Interviewer: Which surface of the target does the binder cover?

Designer: The target is a bacterial PadR-family transcriptional regulator. The binder, a nanobody, lies across two helices, the loop between them and the neighbouring strands. Structures and outcomes here are all computed, not measured, with each mutation's effect inferred from the predicted interface.

Interviewer: The target sequence is: MKKEPAGKADVLQGTLILLVLRTLNALGPLHGYGIARRIEQISEELLQLNQGTLYPALLRMEQEGWIASEWGASEKNRKAKFYSITASGRRQLARETEDWRRMASTIDRFLGAIPDNLAKDVS

The nanobody starts as: QVQLVESGGGLVRTGGSLRLSCAASGSSGRILAFKWYRQAPGLQREWIATIYIGDGIYYASSVEGRFTGSRENEETVYLYLNNLEPEDTAVYYCEVVLRDGLVGYWGQGTQVTVSS

Here is the predicted structure of the unmutated complex.
């Protein structure tokens, strides 16, 4: 796995669909570079998106019908393929969000546990 | 709490121009983007343009070359509608998206009516 200079982390492949769908739902339509740029911006540059991972993911998400593409233009009149979330994509986003929240809560139980007896109140 | 005010709509003849504005207050510098949409009666809402704070401006192909976005400051943007046609008649909406949580706020819309 390739990293930029110290201080950045790669986007985990298991979360890529969630991040892309959330970004498009809130900020789309966006072209591929724009998706990567927004994810880096929202994470305050702590995450970087592997381009070799992003474009295959966009293809799969389009094949699943979660996103759709159309031609658009930047302010400099450059044509680009813009992606937007579909109704099916919004349903998938809800599912991905629920799964992440469950996983995060589970992990928090481990991180907040007292070593000899797990705290029952950790949520 | 973000409050969002749209203005600038009205009645104009074919070939005319209008300037829409979208002003957000209470954002405390947390705005990532202003997004413009329109919705004609009986049709689905259509994305028109996105103005990213500190970045570029992007347009749907349906309005490329005729509509121009601009930023007055981090809380106010404009959308210039030029060479208007009757099919541009719609309620135009602005959405502002905040950095924290990517929370979106919508305006109530401003009517644009283009007469032949």
């Amino acid at each position: 796995m390739k990293k930029e200079p110290a201080g950045k982390a790669d986007v985990l492949q298991g979360t890529l669909i969630l991040l892309v769908l959330r970004t498009l739902n809130a900020l789309g339509p966006l072209h591929g570079y724009g998706i990567a740029r927004r994810i880096e911006q929202i994470s305050e540059e702590l995450l970087q998106l592997n381009q070799g991972t992003l474009y295959p993911a966009l293809l799969r998400m389009e094949q699943e019908g979660w996103i759709a593409s159309e031609w658009g233009a930047s302010e400099k009149n450059r044509k680009a393929k813009f992606y937007s979330i579909t109704a099916s994509g919004r349903r998938q986003l809800a599912r991905e969000t629920e799964d992440w929240r469950r996983m995060a809560s589970t992990i928090d139980r481990f991180l907040g546990a007292i070593p000899d007896n797990l705290a029952k109140d950790v949520s | 709490q973000v409050q969002l005010v749209e203005s600038g709509g009205g009645l104009v003849r074919t070939g005319g121009s209008l300037r829409l504005s979208c002003a957000a207050s209470g954002s405390s510098g947390r705005i990532l983007a202003f997004k413009w949409y329109r919705q004609a009666p009986g049709l689905q809402r259509e994305w028109i343009a996105t103005i990213y704070i500190g970045d570029g401006i992007y347009y749907a192909s349906s309005v490329e070359g005729r509509f121009t976005g601009s930023r007055e400051n981090e809380e106010t943007v404009y959308l210039y509608l030029n060479n208007l046609e009757p099919e541009d008649t719609a309620v135009y909406y602005c959405e502002v998206v905040l950095r924290d949580g990517l929370v979106g706020y919508w305006g109530q819309g401003t009517q644009v009516t283009v007469s032949s």

Numbering is sequential along each chain, rather than by an antibody scheme. Each variant builds on the best design so far, the reference, and is compared with it. What does Val103Ile do in CDR3?

Designer: The prediction is essentially unchanged. Neither side chain makes a lasting contact with the target, so the extra carbon seems to have nothing to meet.

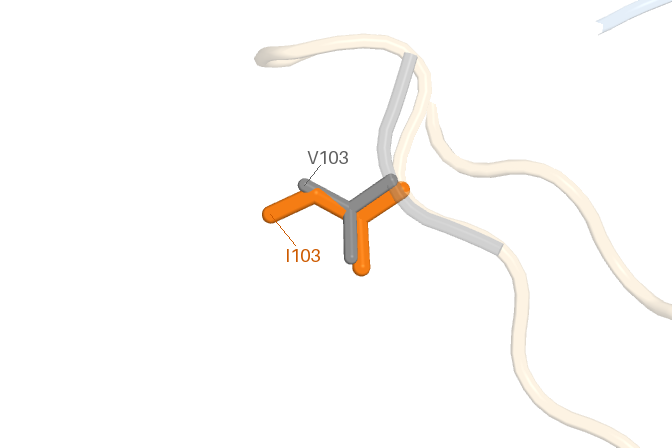
Val103Ile, with no target residue near enough to draw; close-ups show old side chains in gray, new ones in orange and target residues in blue. Each close-up shows one of several predicted models, with close polar atoms joined by dashes; only those that persist from model to model count as bonds in the text.

Interviewer: And next door, Leu102Asn?

Designer: That comes out far behind. Leucine rests against the target's Arg22, Ala26 and Ile42, and its backbone hydrogen-bonds to Arg22. With asparagine, the model cannot place the binder reliably. A small polar amide probably suits this greasy patch poorly.

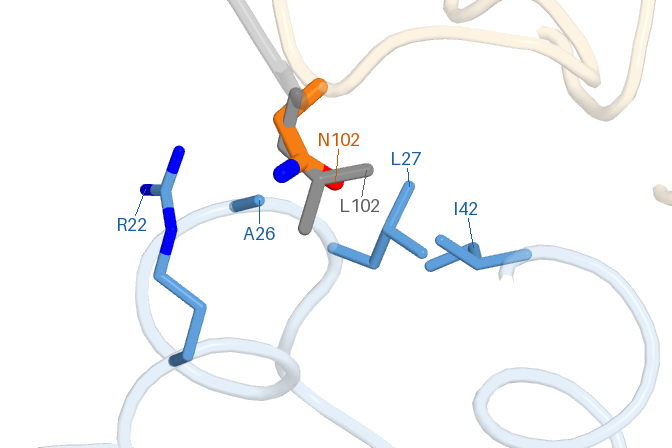
Leu102Asn beside target residues Arg22, Ala26, Leu27 and Ile42.

Interviewer: What about Tyr59Asn, in CDR2?

Designer: It comes out level. Tyrosine lies against the target's Glu75 and forms a backbone-to-backbone hydrogen bond with Ala73. Asparagine keeps neither contact steadily, which suggests the interface can spare them.

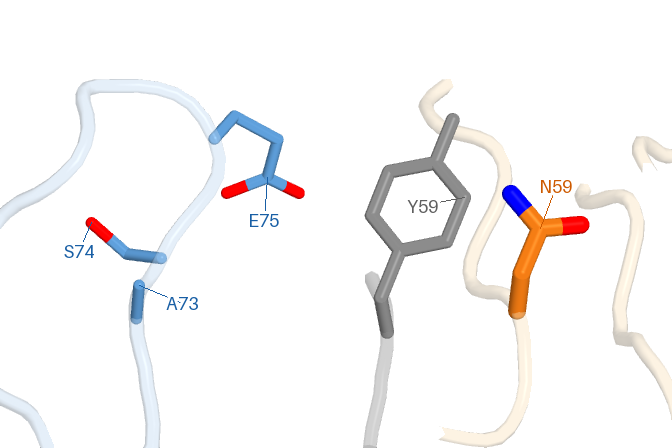
Tyr59Asn beside target residues Ala73, Ser74 and Glu75.

Interviewer: How does Leu102His fare?

Designer: It falls behind in the prediction. Leucine's contacts again give way to an uncertain placement. Histidine's flat, polar ring is presumably a poor substitute for a branched hydrocarbon against the target's Ala26 and Ile42.

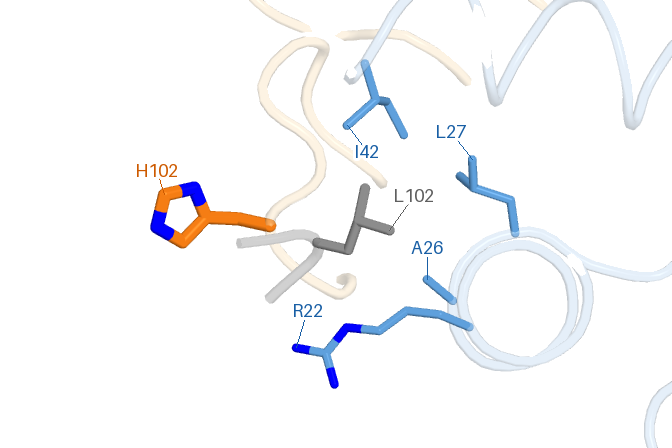
Leu102His beside target residues Arg22, Ala26, Leu27 and Ile42.

Interviewer: And Asp55Arg + Gly101Glu + Leu102Arg?

Designer: Far behind, with no dependable binding arrangement. In the reference, CDR2's Asp55 forms a salt bridge with the target's Arg38, while the backbones of Gly101 and Leu102 hydrogen-bond to Arg22. Both new arginines could meet like charges, but the blame cannot be divided among the three mutations.

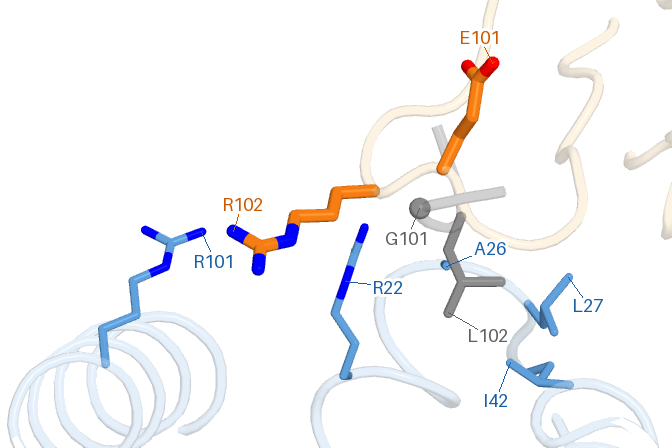
Leu102Arg and Gly101Glu, laid onto the reference pose, near the target's Arg22, Ala26, Leu27, Ile42 and Arg101.

Interviewer: What happens with Asp55Gly alone?

Designer: This variant comes out far behind. Glycine has no side chain to lean on the target's Arg38 or pair with its charge, and the binder's position becomes uncertain. That points to the salt bridge as an anchor, though added loop flexibility could also matter.

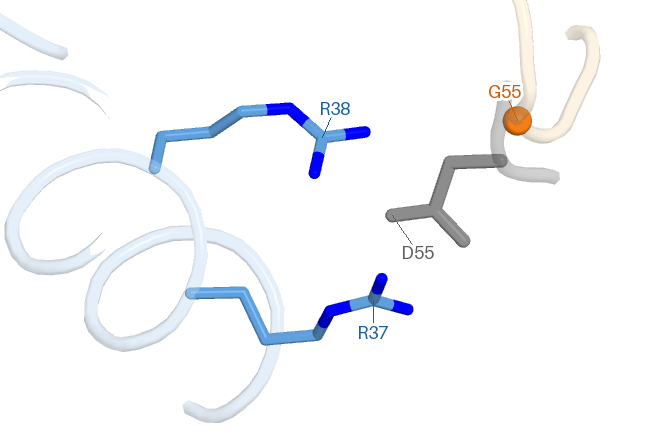
Asp55Gly beside target residues Arg37 and Arg38.

Interviewer: And Asp55Ser + Tyr59Phe + Leu102Phe?

Designer: The prediction puts it far behind and offers no trustworthy pose. Serine cannot replace aspartate's charge opposite the target's Arg38, and leucine's fit is disturbed too. Either might be costly, but the individual effects remain unresolved.

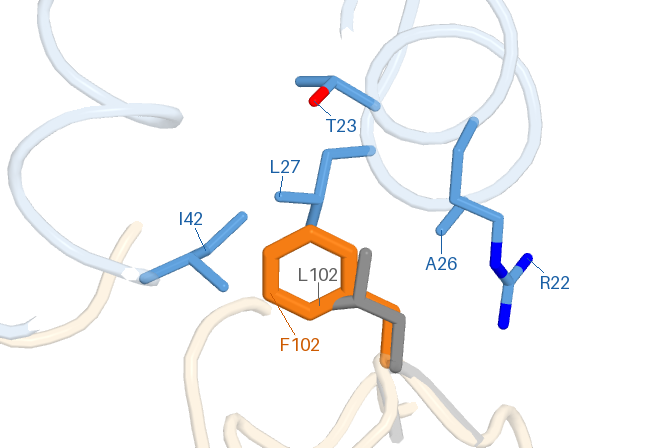
Leu102Phe, laid onto the reference pose, near the target's Arg22, Thr23, Ala26, Leu27 and Ile42.

Interviewer: What does Gly56Glu do in CDR2?

Designer: It comes out ahead and becomes the reference. Glycine only grazes the target's Glu75, and glutamate brushes His31, Ser74 and Glu75. The binder's Tyr58 also gains contact with the target's Leu30. The loop may settle better, though such light contacts do not clearly explain the gain.

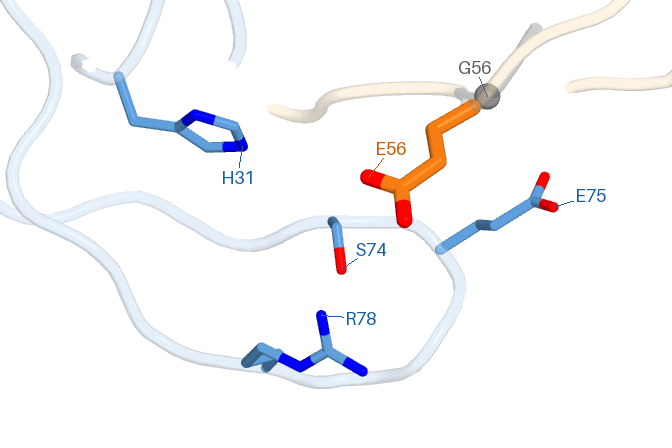
Gly56Glu beside target residues His31, Ser74, Glu75 and Arg78.

Interviewer: How about Leu102Tyr?

Designer: It lands behind the new reference. Tyrosine still meets the target's Arg22, Ala26 and Ile42, but the backbone hydrogen bond to Arg22 disappears. Taken with asparagine and histidine, this suggests the patch prefers leucine's shape and nonpolar character.

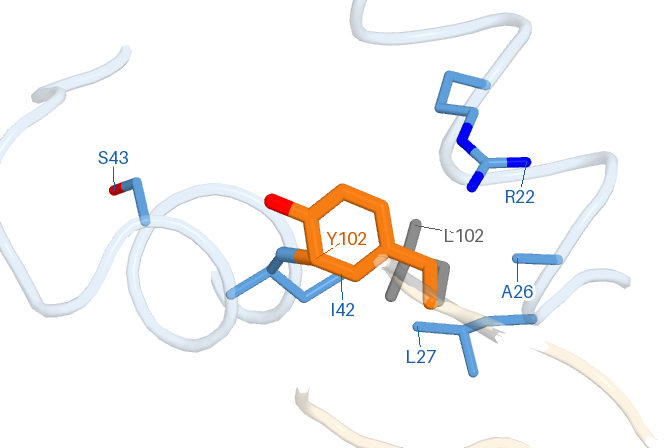
Leu102Tyr beside target residues Arg22, Ala26, Leu27, Ile42 and Ser43.

Interviewer: And Leu32Gln + Tyr52Val + Tyr58Ala?

Designer: Together they come out behind. In CDR1, Gln32 keeps leucine's contact with the target's Leu27 and adds a hydrogen bond to Gln41. In CDR2, Val52 retains Arg38 but loses Leu30 and the hydrogen bond to Leu27's backbone. Ala58 gives up Leu30, Ser74 and Phe82, merely skimming Pro29. Removing two aromatic rings plausibly leaves too much surface uncovered.

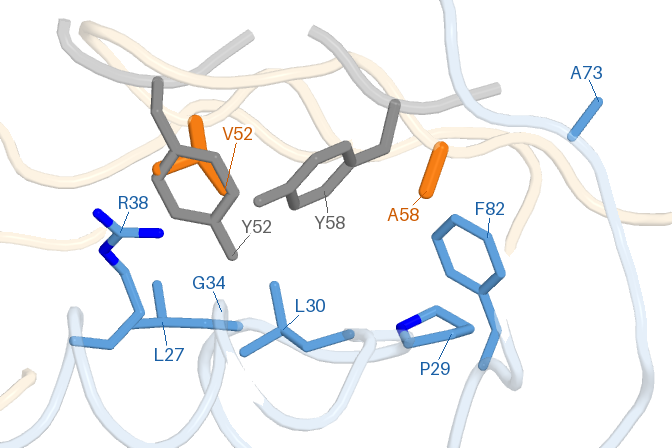
Tyr58Ala and Tyr52Val near target residues Leu27, Pro29, Leu30, Arg38 and Phe82.

Interviewer: What about Tyr52Phe?

Designer: The prediction puts it ahead, so it joins Glu56 in the reference. Without the hydroxyl, the hydrogen bond to the target's Leu27 backbone is gone. The ring now sits against Leu27 as well as Leu30 and Arg38. A wholly nonpolar ring seems to suit those leucines better.

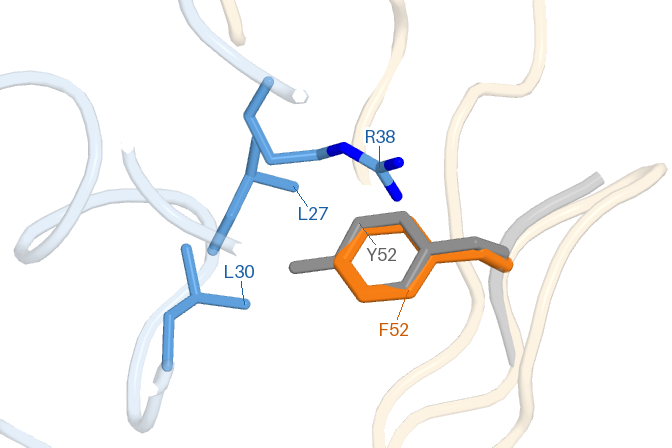
Tyr52Phe beside target residues Leu27, Leu30 and Arg38.

Interviewer: And Leu32Phe + Glu56Asp + Tyr58Ser?

Designer: This combination trails the reference. Phe32 adds the target's Arg38 and Gln41 to leucine's contacts with Leu27 and Ile42. Asp56 forms a salt bridge with Arg38 but sits near the like-charged Glu75. Ser58 loses tyrosine's contacts with Leu30, His31 and Ser74, and hardly reaches Phe82. Both variants that shrink position 58 fall behind, implicating its ring without isolating it.

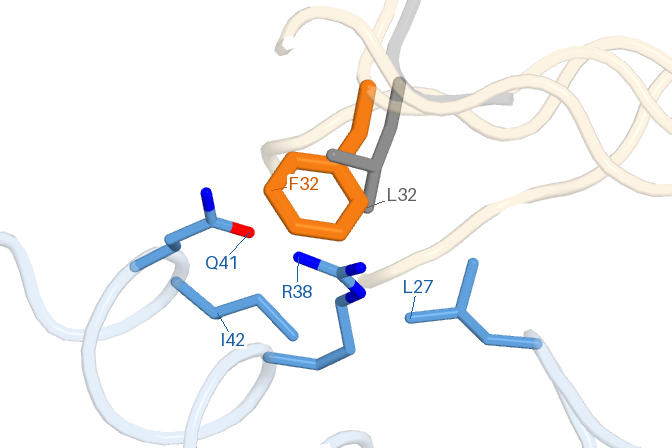
Leu32Phe beside target residues Leu27, Arg38, Gln41 and Ile42.

Interviewer: What comes of Leu32Val + Ala33Pro + Phe52Trp?

Designer: It comes out behind. Val32 loses the target's Ile42 and scarcely reaches Leu27, which Pro33 now presses against. Trp52 keeps phenylalanine's partners. Elsewhere, the binder's Glu56 takes over the Arg38 salt bridge from Asp55, and Leu102 loses its hydrogen bond to Arg22. The bulkier ring or rigid proline may shift the loops, but the cause is unclear.

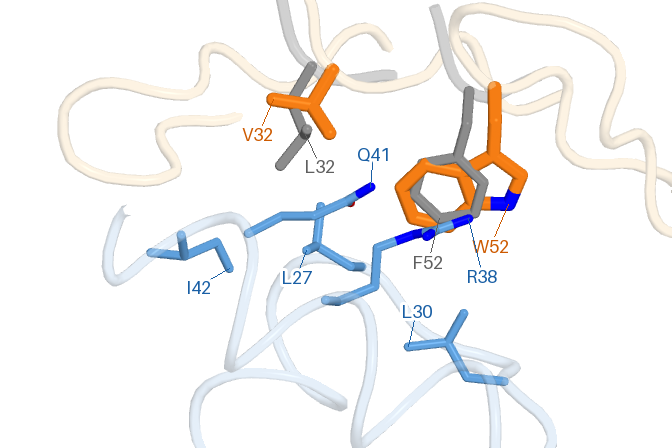
Phe52Trp and Leu32Val near target residues Leu27, Leu30, Arg38, Gln41 and Ile42.

Interviewer: And Arg99Ser, in CDR3?

Designer: It makes no appreciable difference to the prediction. Arginine only brushes the target's Gln41, and serine has no lasting partner. The binder's Leu32 also slips away from Ile42, apparently at little cost.

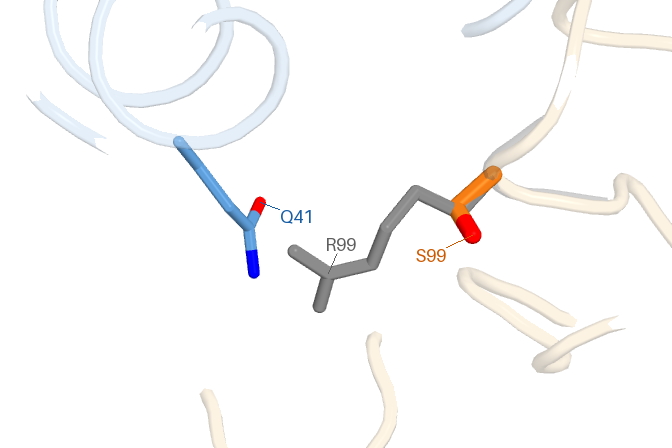
Arg99Ser beside target residue Gln41.

Interviewer: How does Leu32Tyr compare?

Designer: It roughly ties with the reference, which stays. Tyrosine keeps the target's Leu27 and Ile42 and adds hydrogen bonds to Arg38 and Gln41. The binder's Asp55 also gains a salt bridge with Arg37. These extra contacts bring no clear benefit, perhaps because exposed polar groups are about as well satisfied by water.

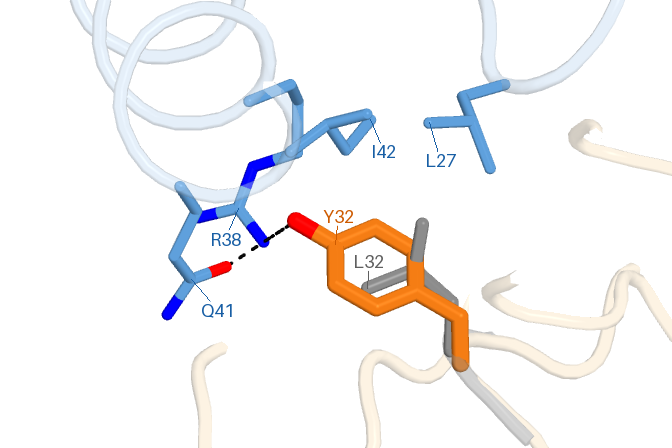
Leu32Tyr beside target residues Leu27, Arg38, Gln41 and Ile42.

Interviewer: And Arg30Lys + Leu32Ile + Arg99Leu?

Designer: This variant comes out ahead and is kept. Position 30 has no steady target contact before or after. Ile32 stays on the target's Leu27 and trades Ile42 for Gln41, while Leu99 now covers Ile42. Leu102's hydrogen bond to Arg22 is lost. The new hydrophobic contact is a plausible explanation, but no single mutation can take the credit.

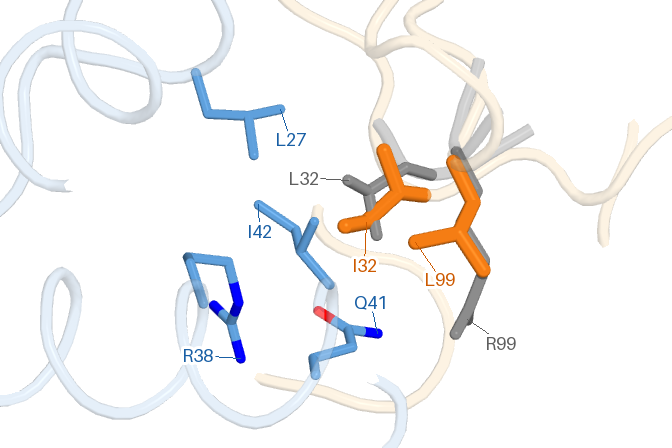
Leu32Ile and Arg99Leu near target residues Leu27, Arg38, Gln41 and Ile42.

Interviewer: Which design is best overall?

Designer: That one, carrying Arg30Lys + Leu32Ile + Tyr52Phe + Gly56Glu + Arg99Leu. It comes out far ahead of the start, with a confidently predicted interface, though real binding is unknown.

Its sequence is: QVQLVESGGGLVRTGGSLRLSCAASGSSGKIIAFKWYRQAPGLQREWIATIFIGDEIYYASSVEGRFTGSRENEETVYLYLNNLEPEDTAVYYCEVVLLDGLVGYWGQGTQVTVSS

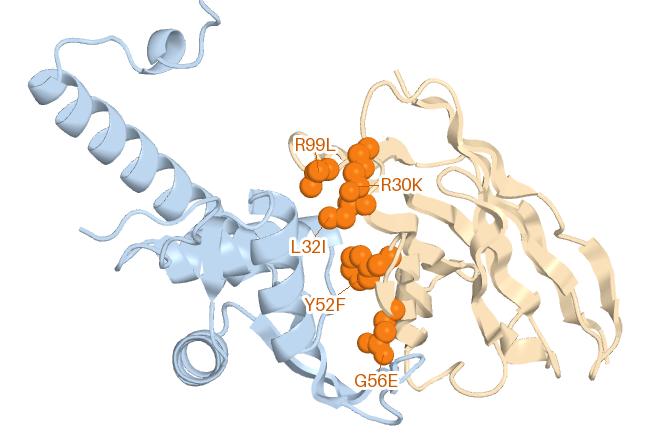
The whole final complex, with the target pale blue, the binder pale orange and side chains that differ from the start as orange spheres.

Interviewer: So what does this target want from a binder?

Designer: The predictions favor nonpolar cover for its helices: Leu102 against the target's Ala26 and Ile42, and Phe52 against Leu27 and Leu30. Ile32 and Leu99 extend that cover, although their support comes only from a combined variant. Asp55 supplies negative charge opposite the target's Arg38, and Tyr58's ring spans Leu30, His31, Ser74 and Phe82.

Glutamate is favored over glycine at binder position 56, where it ends up hydrogen-bonding to the target's Ser74 and touching Lys76. The binder's Lys35 and the backbones of Ile57 and Gly101 also make hydrogen bonds, whose importance is not tested separately. Positions 59 and 103 tolerate the single mutations tried.

The predictions argue against polar or aromatic replacements for Leu102, removing Asp55's charge and, less certainly, shrinking Tyr58. Extra hydrogen bonds alone do not ensure a better prediction.